# Interface swaps in a minibinder against a DUF192 protein

The target is a DUF192 domain-containing protein from Rhodospirillales.

Target sequence: MLKRIFLGLTLISLISGTSMPPVLAQSSSGVRFERSSLAIQTASKSHKFSIEIASTERQQQHGLMFRRRMAADAGMLFIYPVPQVITMWMKNTYIPLDMLFIGPDGTIVSIVQRAIPGSLETISSTEPAIAVLEVNGGTVSRLKIKRGDRINYPAFQGTR

Starting minibinder: EVFSKEELKKIVEEYKKERGPYNSLMGVMHYLLKTSGKDLSRKEKEEIPDRLMKIMKEIFNKQ

In silico complex, binder last:
Amino acid sequence: MLKRIFLGLTLISLISGTSMPPVLAQSSSGVRFERSSLAIQTASKSHKFSIEIASTERQQQHGLMFRRRMAADAGMLFIYPVPQVITMWMKNTYIPLDMLFIGPDGTIVSIVQRAIPGSLETISSTEPAIAVLEVNGGTVSRLKIKRGDRINYPAFQGTR
Amino acid sequence: EVFSKEELKKIVEEYKKERGPYNSLMGVMHYLLKTSGKDLSRKEKEEIPDRLMKIMKEIFNKQ
């Protein structure tokens, strides 16, 4: 009977060999993003998205780099302190993205569809914008998002 | 090394003069690529942003 020292202690010892795979520790890219939500209001429907916020320079430089997938209703909102021509690229970005450039009142002022993964070509808004929403490539076509549609998010409501 | 530190500093200062006090790293990078007249390799394009960011912090944080 006792022979079986069975103990969860033995299991616990194995577990205490906790050299977790470095891959799991890779979430420690050192860049963290606050999470929130927004809605994209098209002509026919409001579409809710779960977003990460890139508001610091470090967050904006990192963006969606190294992500291998993103949920269909997820995205990253890059927010800037003043309206400006915003420039993006696809460095170290493995998934195709649609980019929605957003004016101070939450109106989509320009759209880039299916930006090419890994491209180092710079992509600029055609008009001053205060934010960019990056979503999966193909989202604009699937949801029929158009220039002039609005983004409902608290940062843009103060301009009403 | 396609750009010296002095050349990059000049580019950042020109960008600041033309675009006002608010500047973004990618905006400066875009300006550099459009105005330098140089044909940059992929490696060169990947390295320049870090060098620009250091210079931008010196130029914009001092004020």
């Amino acid at each position: 009977m006792l022979k079986r020292i069975f103990l969860g202690l033995t299991l616990i010892s194995l577990i205490s060999g906790t050299s977790m795979p470095p891959v799991l520790a890779q979430s420690s890219s050192g860049v963290r993003f606050e999470r929130s939500s927004l809605a994209i209001q098209t002509a026919s429907k409001s579409h809710k998205f779960s977003i990460e916020i890139a508001s610091t320079e470090r967050q904006q430089q990192h963006g969606l780099m190294f992500r291998r997938r993103m949920a269909a209703d997820a995205g990253m909102l890059f927010i800037y302190p003043v309206p400006q021509v915003i420039t993006m690229w696809m460095k170290n970005t493995y998934i195709p993205l649609d980019m929605l450039f957003i004016g101070p009142d939450g109106t989509i002022v320009s759209i880039v569809q299916r930006a090419i993964p890994g491209s180092l070509e710079t992509i600029s808004s055609t008009e001053p914008a205060i934010a960019v929403l990056e979503v999966n490539g193909g989202t604009v076509s699937r949801l029929k998002i158009k220039r002039g549609d609005r983004i409902n998010y608290p940062a843009f409501q103060g301009t009403r | 090394e396609v750009f010296s530190k002095e050349e990059l500093k000049k580019i950042v200062e020109e960008y600041k003069k033309e675009r006002g006090p608010y500047n973004s790293l990618m905006g400066v990078m875009h300006y550099l690529l459009k105005t330098s007249g140089k044909d940059l390799s992929r490696k060169e394009k990947e390295e320049i942003p870090d060098r620009l960011m250091k210079i931008m912090k010196e130029i914009f944080n001092k004020q």

Every structure and binding outcome described here is a computational prediction, not a measurement.

## 1. L25→Y and G27→L

The starting design is the first template, and both swaps enlarge residues in its helix 2. L25 only grazes target E57 and Q61, while G27 brushes target T87.

The pair is predicted to be harmful. The variant has no reliable docked position, so its contacts are unknown. Extra bulk may keep the helix from approaching the target, though either swap could be responsible.

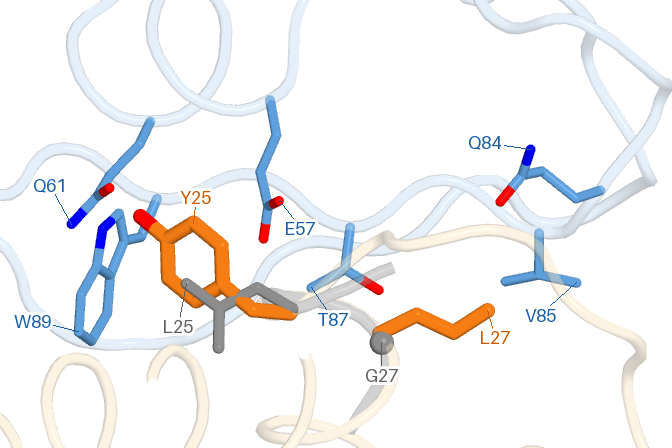
L25→Y and G27→L near target E57, Q61, T87 and W89, with old side chains in gray, new ones in orange and target residues in blue. In every panel, a dashed line is a polar contact in that particular model; the text follows the consensus of the predictions, so the two can differ.

## 2. Y22→F and R42→H

Y22, in a binder loop, rests against target V82 and Q84. R42, in helix 3, hydrogen-bonds to the backbone of target G118 and lies against L120.

Predicted affinity is lower, and the binder's placement is uncertain. Phenylalanine lacks tyrosine's hydroxyl and histidine lacks arginine's reach, and either loss could matter.

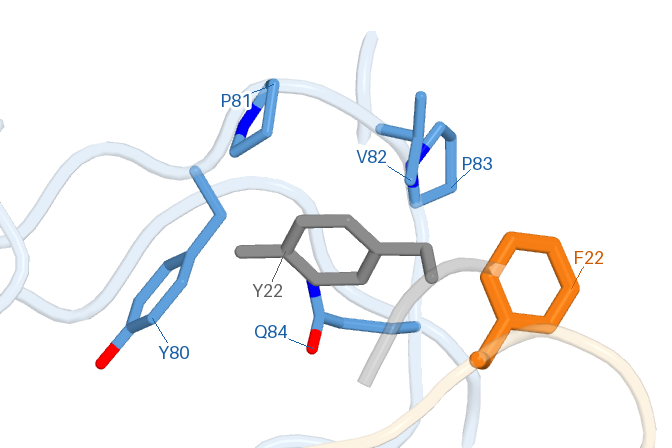
Y22→F beside target Y80, V82 and Q84.

## 3. M26→S and E46→W

M26 in helix 2 sits against target T87 and W89. E46 in helix 3 touches target K91 and L120, with a backbone hydrogen bond to K91.

These swaps are predicted to destabilize the complex, and no dependable binding mode emerges. Serine may give up useful nonpolar contact, or tryptophan may fit poorly where an acid lay beside a lysine.

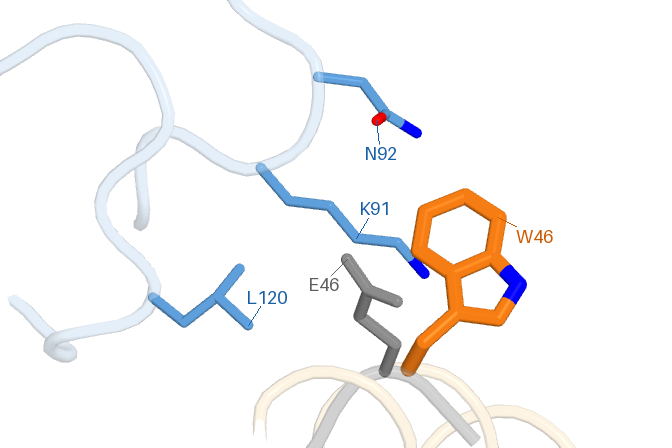
E46→W laid onto the template's pose, near target K91, N92 and L120.

## 4. R42→Y and M53→Y

Two tyrosines go into helix 3. One replaces R42, the partner of target G118 and L120, and the other replaces M53, which just reaches target E57 and Q61.

The variant has lower predicted affinity and cannot be placed with confidence. Stiff rings may be poor substitutes for these flexible side chains, but their effects cannot be separated.

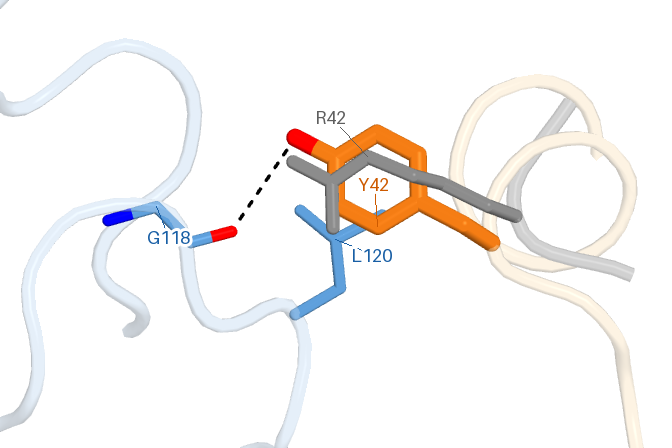
R42→Y next to target G118 and L120.

## 5. R42→Q

This time R42 changes alone, testing its hydrogen bond to target G118 and its contact with L120.

The swap is predicted to be harmful, and the docking is again unreliable. Glutamine can donate hydrogen bonds too, so arginine's length or charge probably matters in this template.

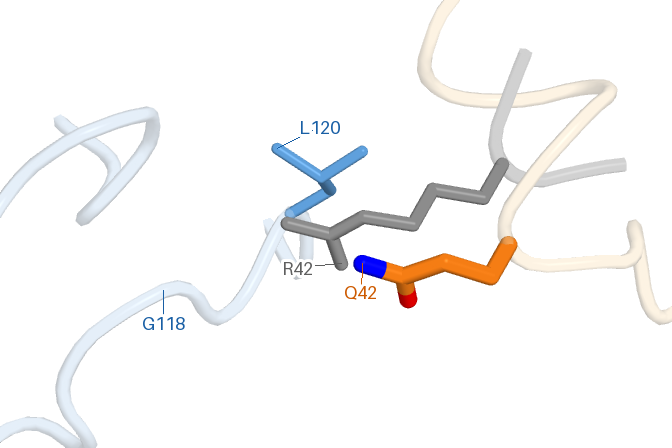
R42→Q with target G118 and L120.

## 6. M26→A and M53→E

Binder M26, which lies on target T87 and W89, shrinks to alanine. M53, in marginal contact with target E57 and Q61, becomes an acid.

Together they are predicted to stabilize the complex, and this variant becomes the template. A26 touches target T87, M88 and W89, while E53 has no consistent partner. Binder L25 now meets target W89 and binder M29 meets target T122, although Y22 loses target V82 and E46 no longer rests on target K91. A smaller residue at 26 plausibly lets helix 2 settle closer, but neither swap is tested alone.

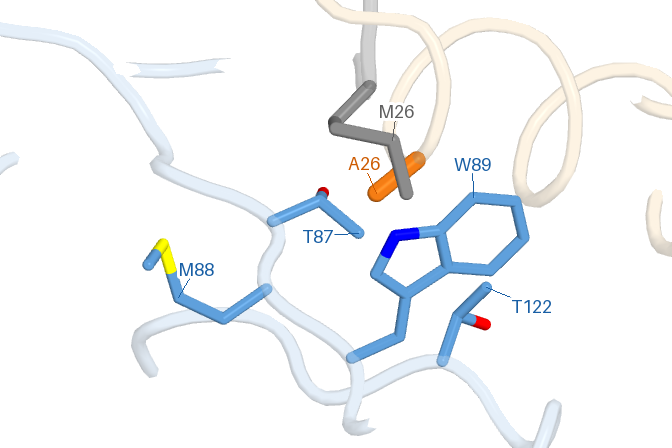
M26→A among target T87, M88, W89 and T122.

## 7. R42→H

In the template carrying A26 and E53, binder R42 has no persistent contact with the target. Here it becomes histidine.

Predicted affinity is lower. H42 finds no lasting partner either, so the contacts do not explain the result.

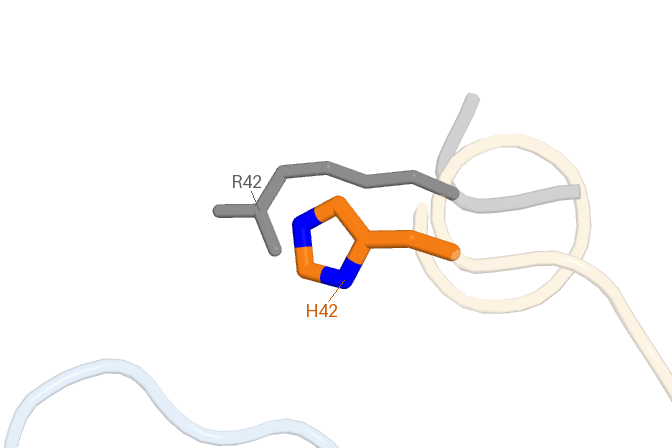
R42→H, with no target residue close enough to draw.

## 8. A26→Y and E46→M

A large aromatic replaces A26, which nestles against target T87, M88 and W89. Methionine replaces E46, which touches target L120.

The combination is predicted to be very harmful and yields no trustworthy arrangement of the chains. Tyrosine may be too large for the space at 26, though losing the glutamate could also contribute.

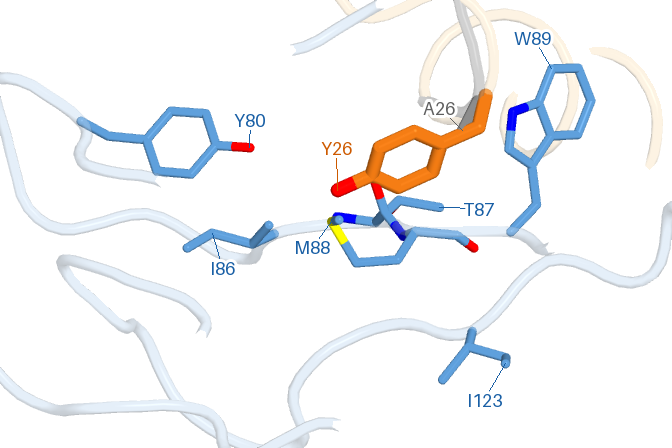
A26→Y laid onto the template's pose, near target Y80, T87, M88 and W89.

## 9. N23→R and G27→K

Binder loop residue N23 touches and hydrogen-bonds to target E57, and G27 skims target T87. Both become long, positively charged residues.

Predicted affinity is much lower, with no well-defined complex. Arginine might look like a natural partner for E57, but a nearby opposite charge does not guarantee a salt bridge. Crowding at 27 is one possible cause, which would also fit variant 1.

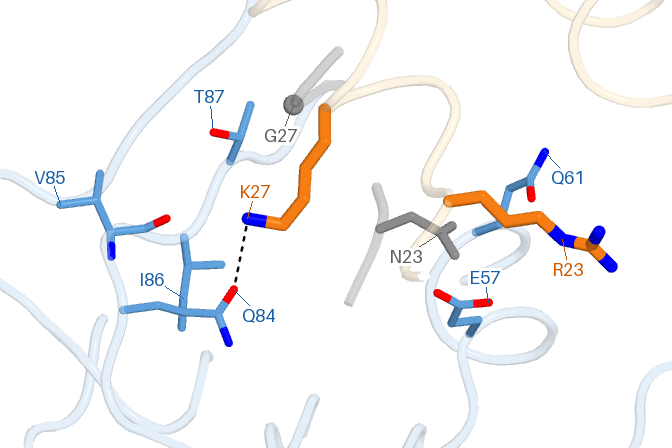
N23→R and G27→K near target E57, Q61 and T87.

## 10. N23→Y

Tyrosine alone replaces N23, the loop's hydrogen-bonding partner for target E57.

On this template, the swap is predicted to destabilize the complex. Y23 still touches and hydrogen-bonds to E57, and binder Y22 regains target V82, so the contacts offer no clear reason.

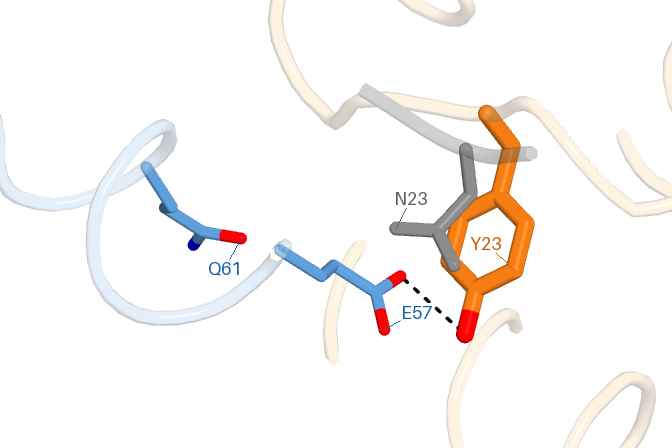
N23→Y beside target E57 and Q61.

## 11. N23→H and A26→E

Histidine takes N23's place at target E57, and glutamate takes A26's place against target T87, M88 and W89.

The pair is predicted to be harmful. Both new residues keep the old contacts, including the hydrogen bond to E57. The cost may come from pressing a charged group against a partly nonpolar surface, although H23 could share the blame.

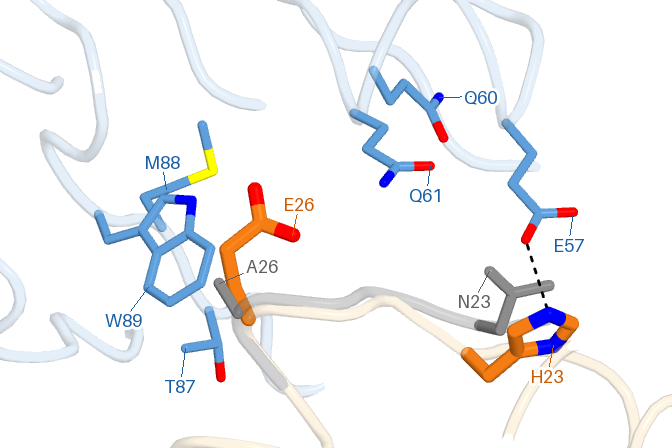
N23→H and A26→E with target E57, Q61, T87, M88 and W89.

## 12. L25→I and A26→G

These neighbors in helix 2 both touch target W89, and A26 also meets target T87 and M88.

The swaps are predicted to destabilize the complex severely, leaving the binder without a credible placement. Isoleucine branches close to the backbone and suits a helix less well than leucine. Glycine removes the contacting methyl and adds flexibility. Either could unsettle the surface facing W89.

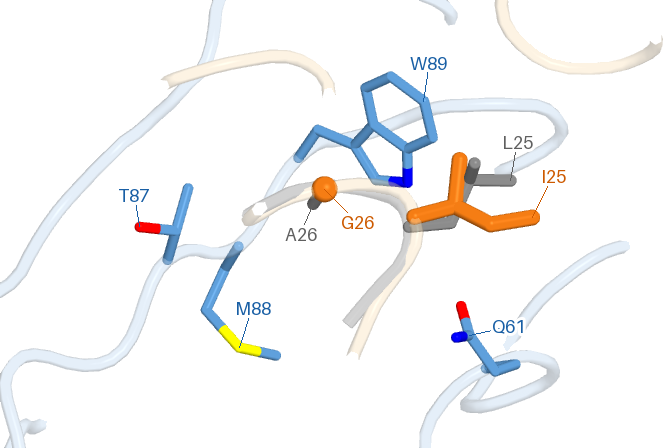
L25→I and A26→G laid onto the template's pose, near target Q61, T87, M88 and W89.

## 13. L25→W

Binder L25, which leans on target W89, becomes tryptophan.

Predicted affinity is far lower, and the binding geometry is unresolved. This single swap shows that position 25 is sensitive in its own right. Along with the tyrosine and isoleucine variants, it suggests that leucine's shape matters more than simply having a hydrophobic side chain.

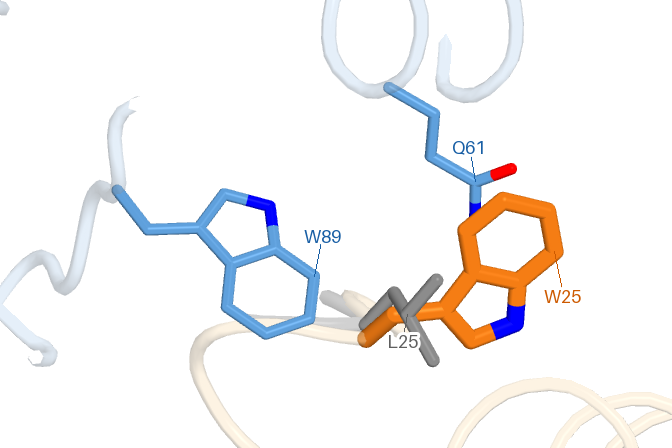
L25→W next to target Q61 and W89.

## 14. A26→P and P49→D

Helix 2 gains a proline at A26, facing target T87, M88 and W89. Helix 3 loses one at P49, which touches target W89.

This is predicted to be very helpful, and both swaps join the template. P26 keeps alanine's partners. D49 retains W89 and also meets target K91, forming a salt bridge, and binder E53 gains a salt bridge to K91 too.

Charge pairing is a likely contributor. Proline may also offer a compact, rigid surface near the start of helix 2, where helices tolerate it best. The two swaps' shares are unknown.

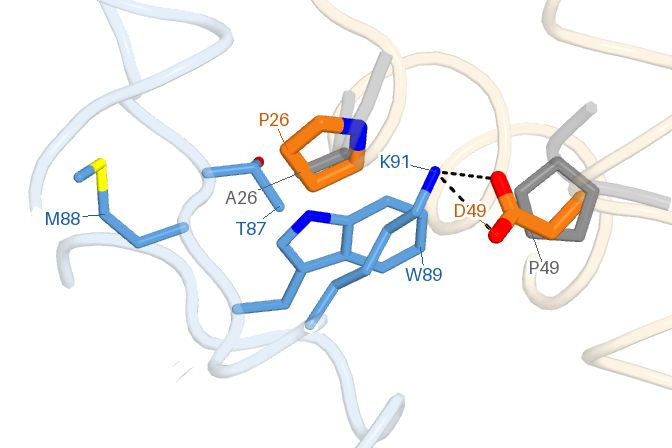
A26→P and P49→D with target T87, M88, W89 and K91.

## 15. Y22→M and K45→M

In the new template, Y22 lies against target Y80 and Q84 and hydrogen-bonds to the backbone of T87. K45 in helix 3 touches target L120 and forms a salt bridge with E121.

The two methionines give much lower predicted affinity. They preserve the packing partners but lose the hydrogen bond and salt bridge, and binder R19 loses its hydrogen bond to target Q84. Nonpolar contact alone appears unable to replace these polar links.

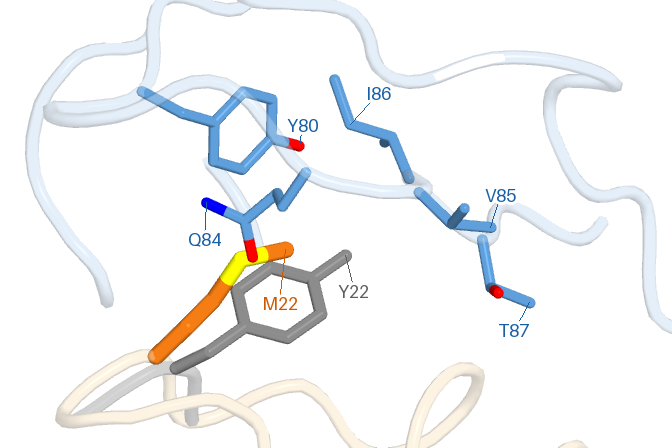
Y22→M near target Y80, Q84 and T87.

## 16. N23→Y

The swap from variant 10 returns, now alongside P26 and D49. In the template, N23 still touches and hydrogen-bonds to target E57.

Here it is predicted to be helpful, and Y23 is carried forward. The tyrosine rests on E57 without a hydrogen bond, and binder E53 loses its salt bridge to target K91, so the contacts do not account for the gain. Perhaps P26 and D49 seat the binder differently enough to suit the ring. The same swap can have opposite effects in different backgrounds.

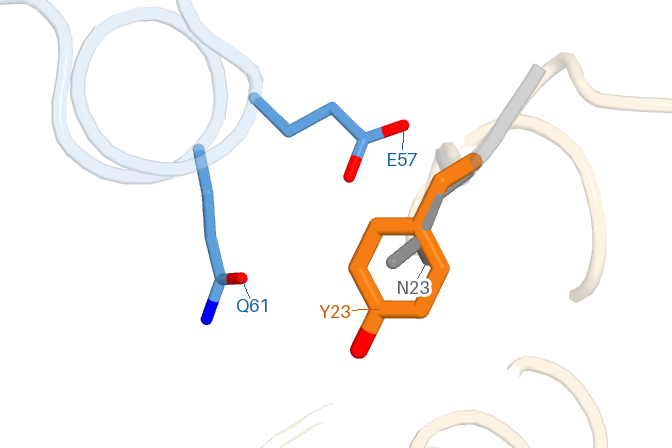
N23→Y with target E57 and Q61.

## 17. H30→L and D49→W

H30 in helix 2 touches target T87 and T122, hydrogen-bonding to the latter. D49 lies against target W89 and pairs with K91.

These hydrophobic swaps are predicted to destabilize the complex strongly. L30 still touches both threonines, W49 contacts target W89 and L120, and binder S24 gains a hydrogen bond to the backbone of target T87. That apparently fails to make up for the lost T122 hydrogen bond and K91 salt bridge, though which loss costs more is unclear.

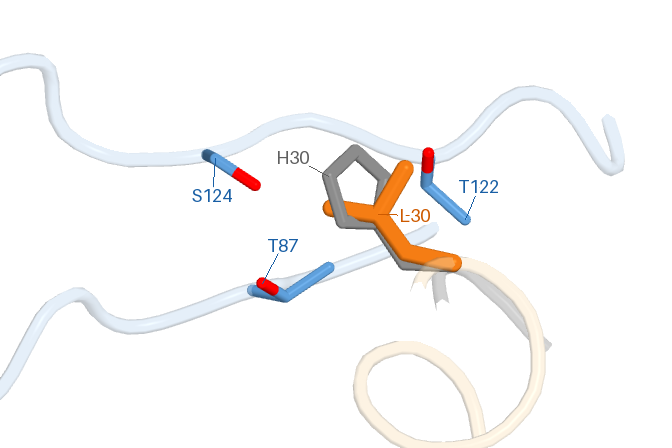
H30→L beside target T87, T122 and S124.

## The final design and what the target favors

The best design is variant 16, which differs from the start by N23→Y, M26→P, P49→D and M53→E. Its predicted affinity is much higher than the starting design's, and its interface is modelled with confidence.

Final sequence: EVFSKEELKKIVEEYKKERGPYYSLPGVMHYLLKTSGKDLSRKEKEEIDDRLEKIMKEIFNKQ

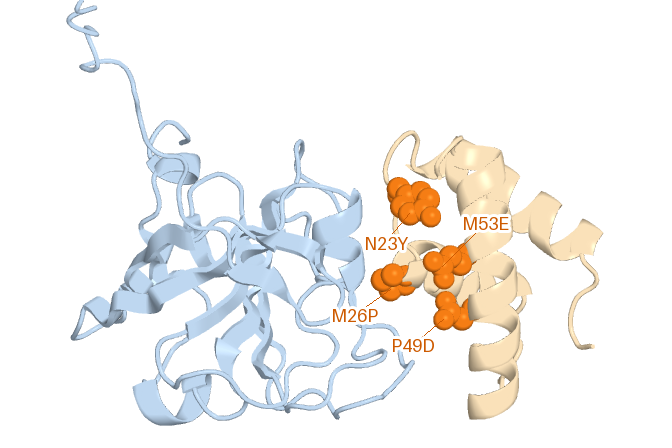
The whole final complex, with the target in pale blue, the binder in pale orange and side chains that differ from the start as orange spheres.

The predictions favor a close fit of helix 2 around target T87, M88 and W89, with leucine at binder position 25 and a compact residue such as proline or alanine at 26. Binder M29, never varied, adds contact with target W89 and T122.

Around that core, they favor side chains that both pack and make a polar link. Binder Y22 bonds to the backbone of target T87, H30 to target T122, and R42 to the backbone of target G118. Binder K45 pairs with target E121, and D49 with target K91. Tyrosine at 23 is favored only in the background containing P26 and D49. The final model also links binder R19 to target Q84 and V85, E53 to target Q61, and K62 to target E57, though none of these is tested separately.

The predictions disfavor aromatics at 25, glycine or bulky or polar residues at 26, large side chains at 27, replacing R42, and trading polar links for purely hydrophobic contact. Much of this rests on paired swaps, so the firmest warnings are against tryptophan at 25 and glutamine or histidine at 42.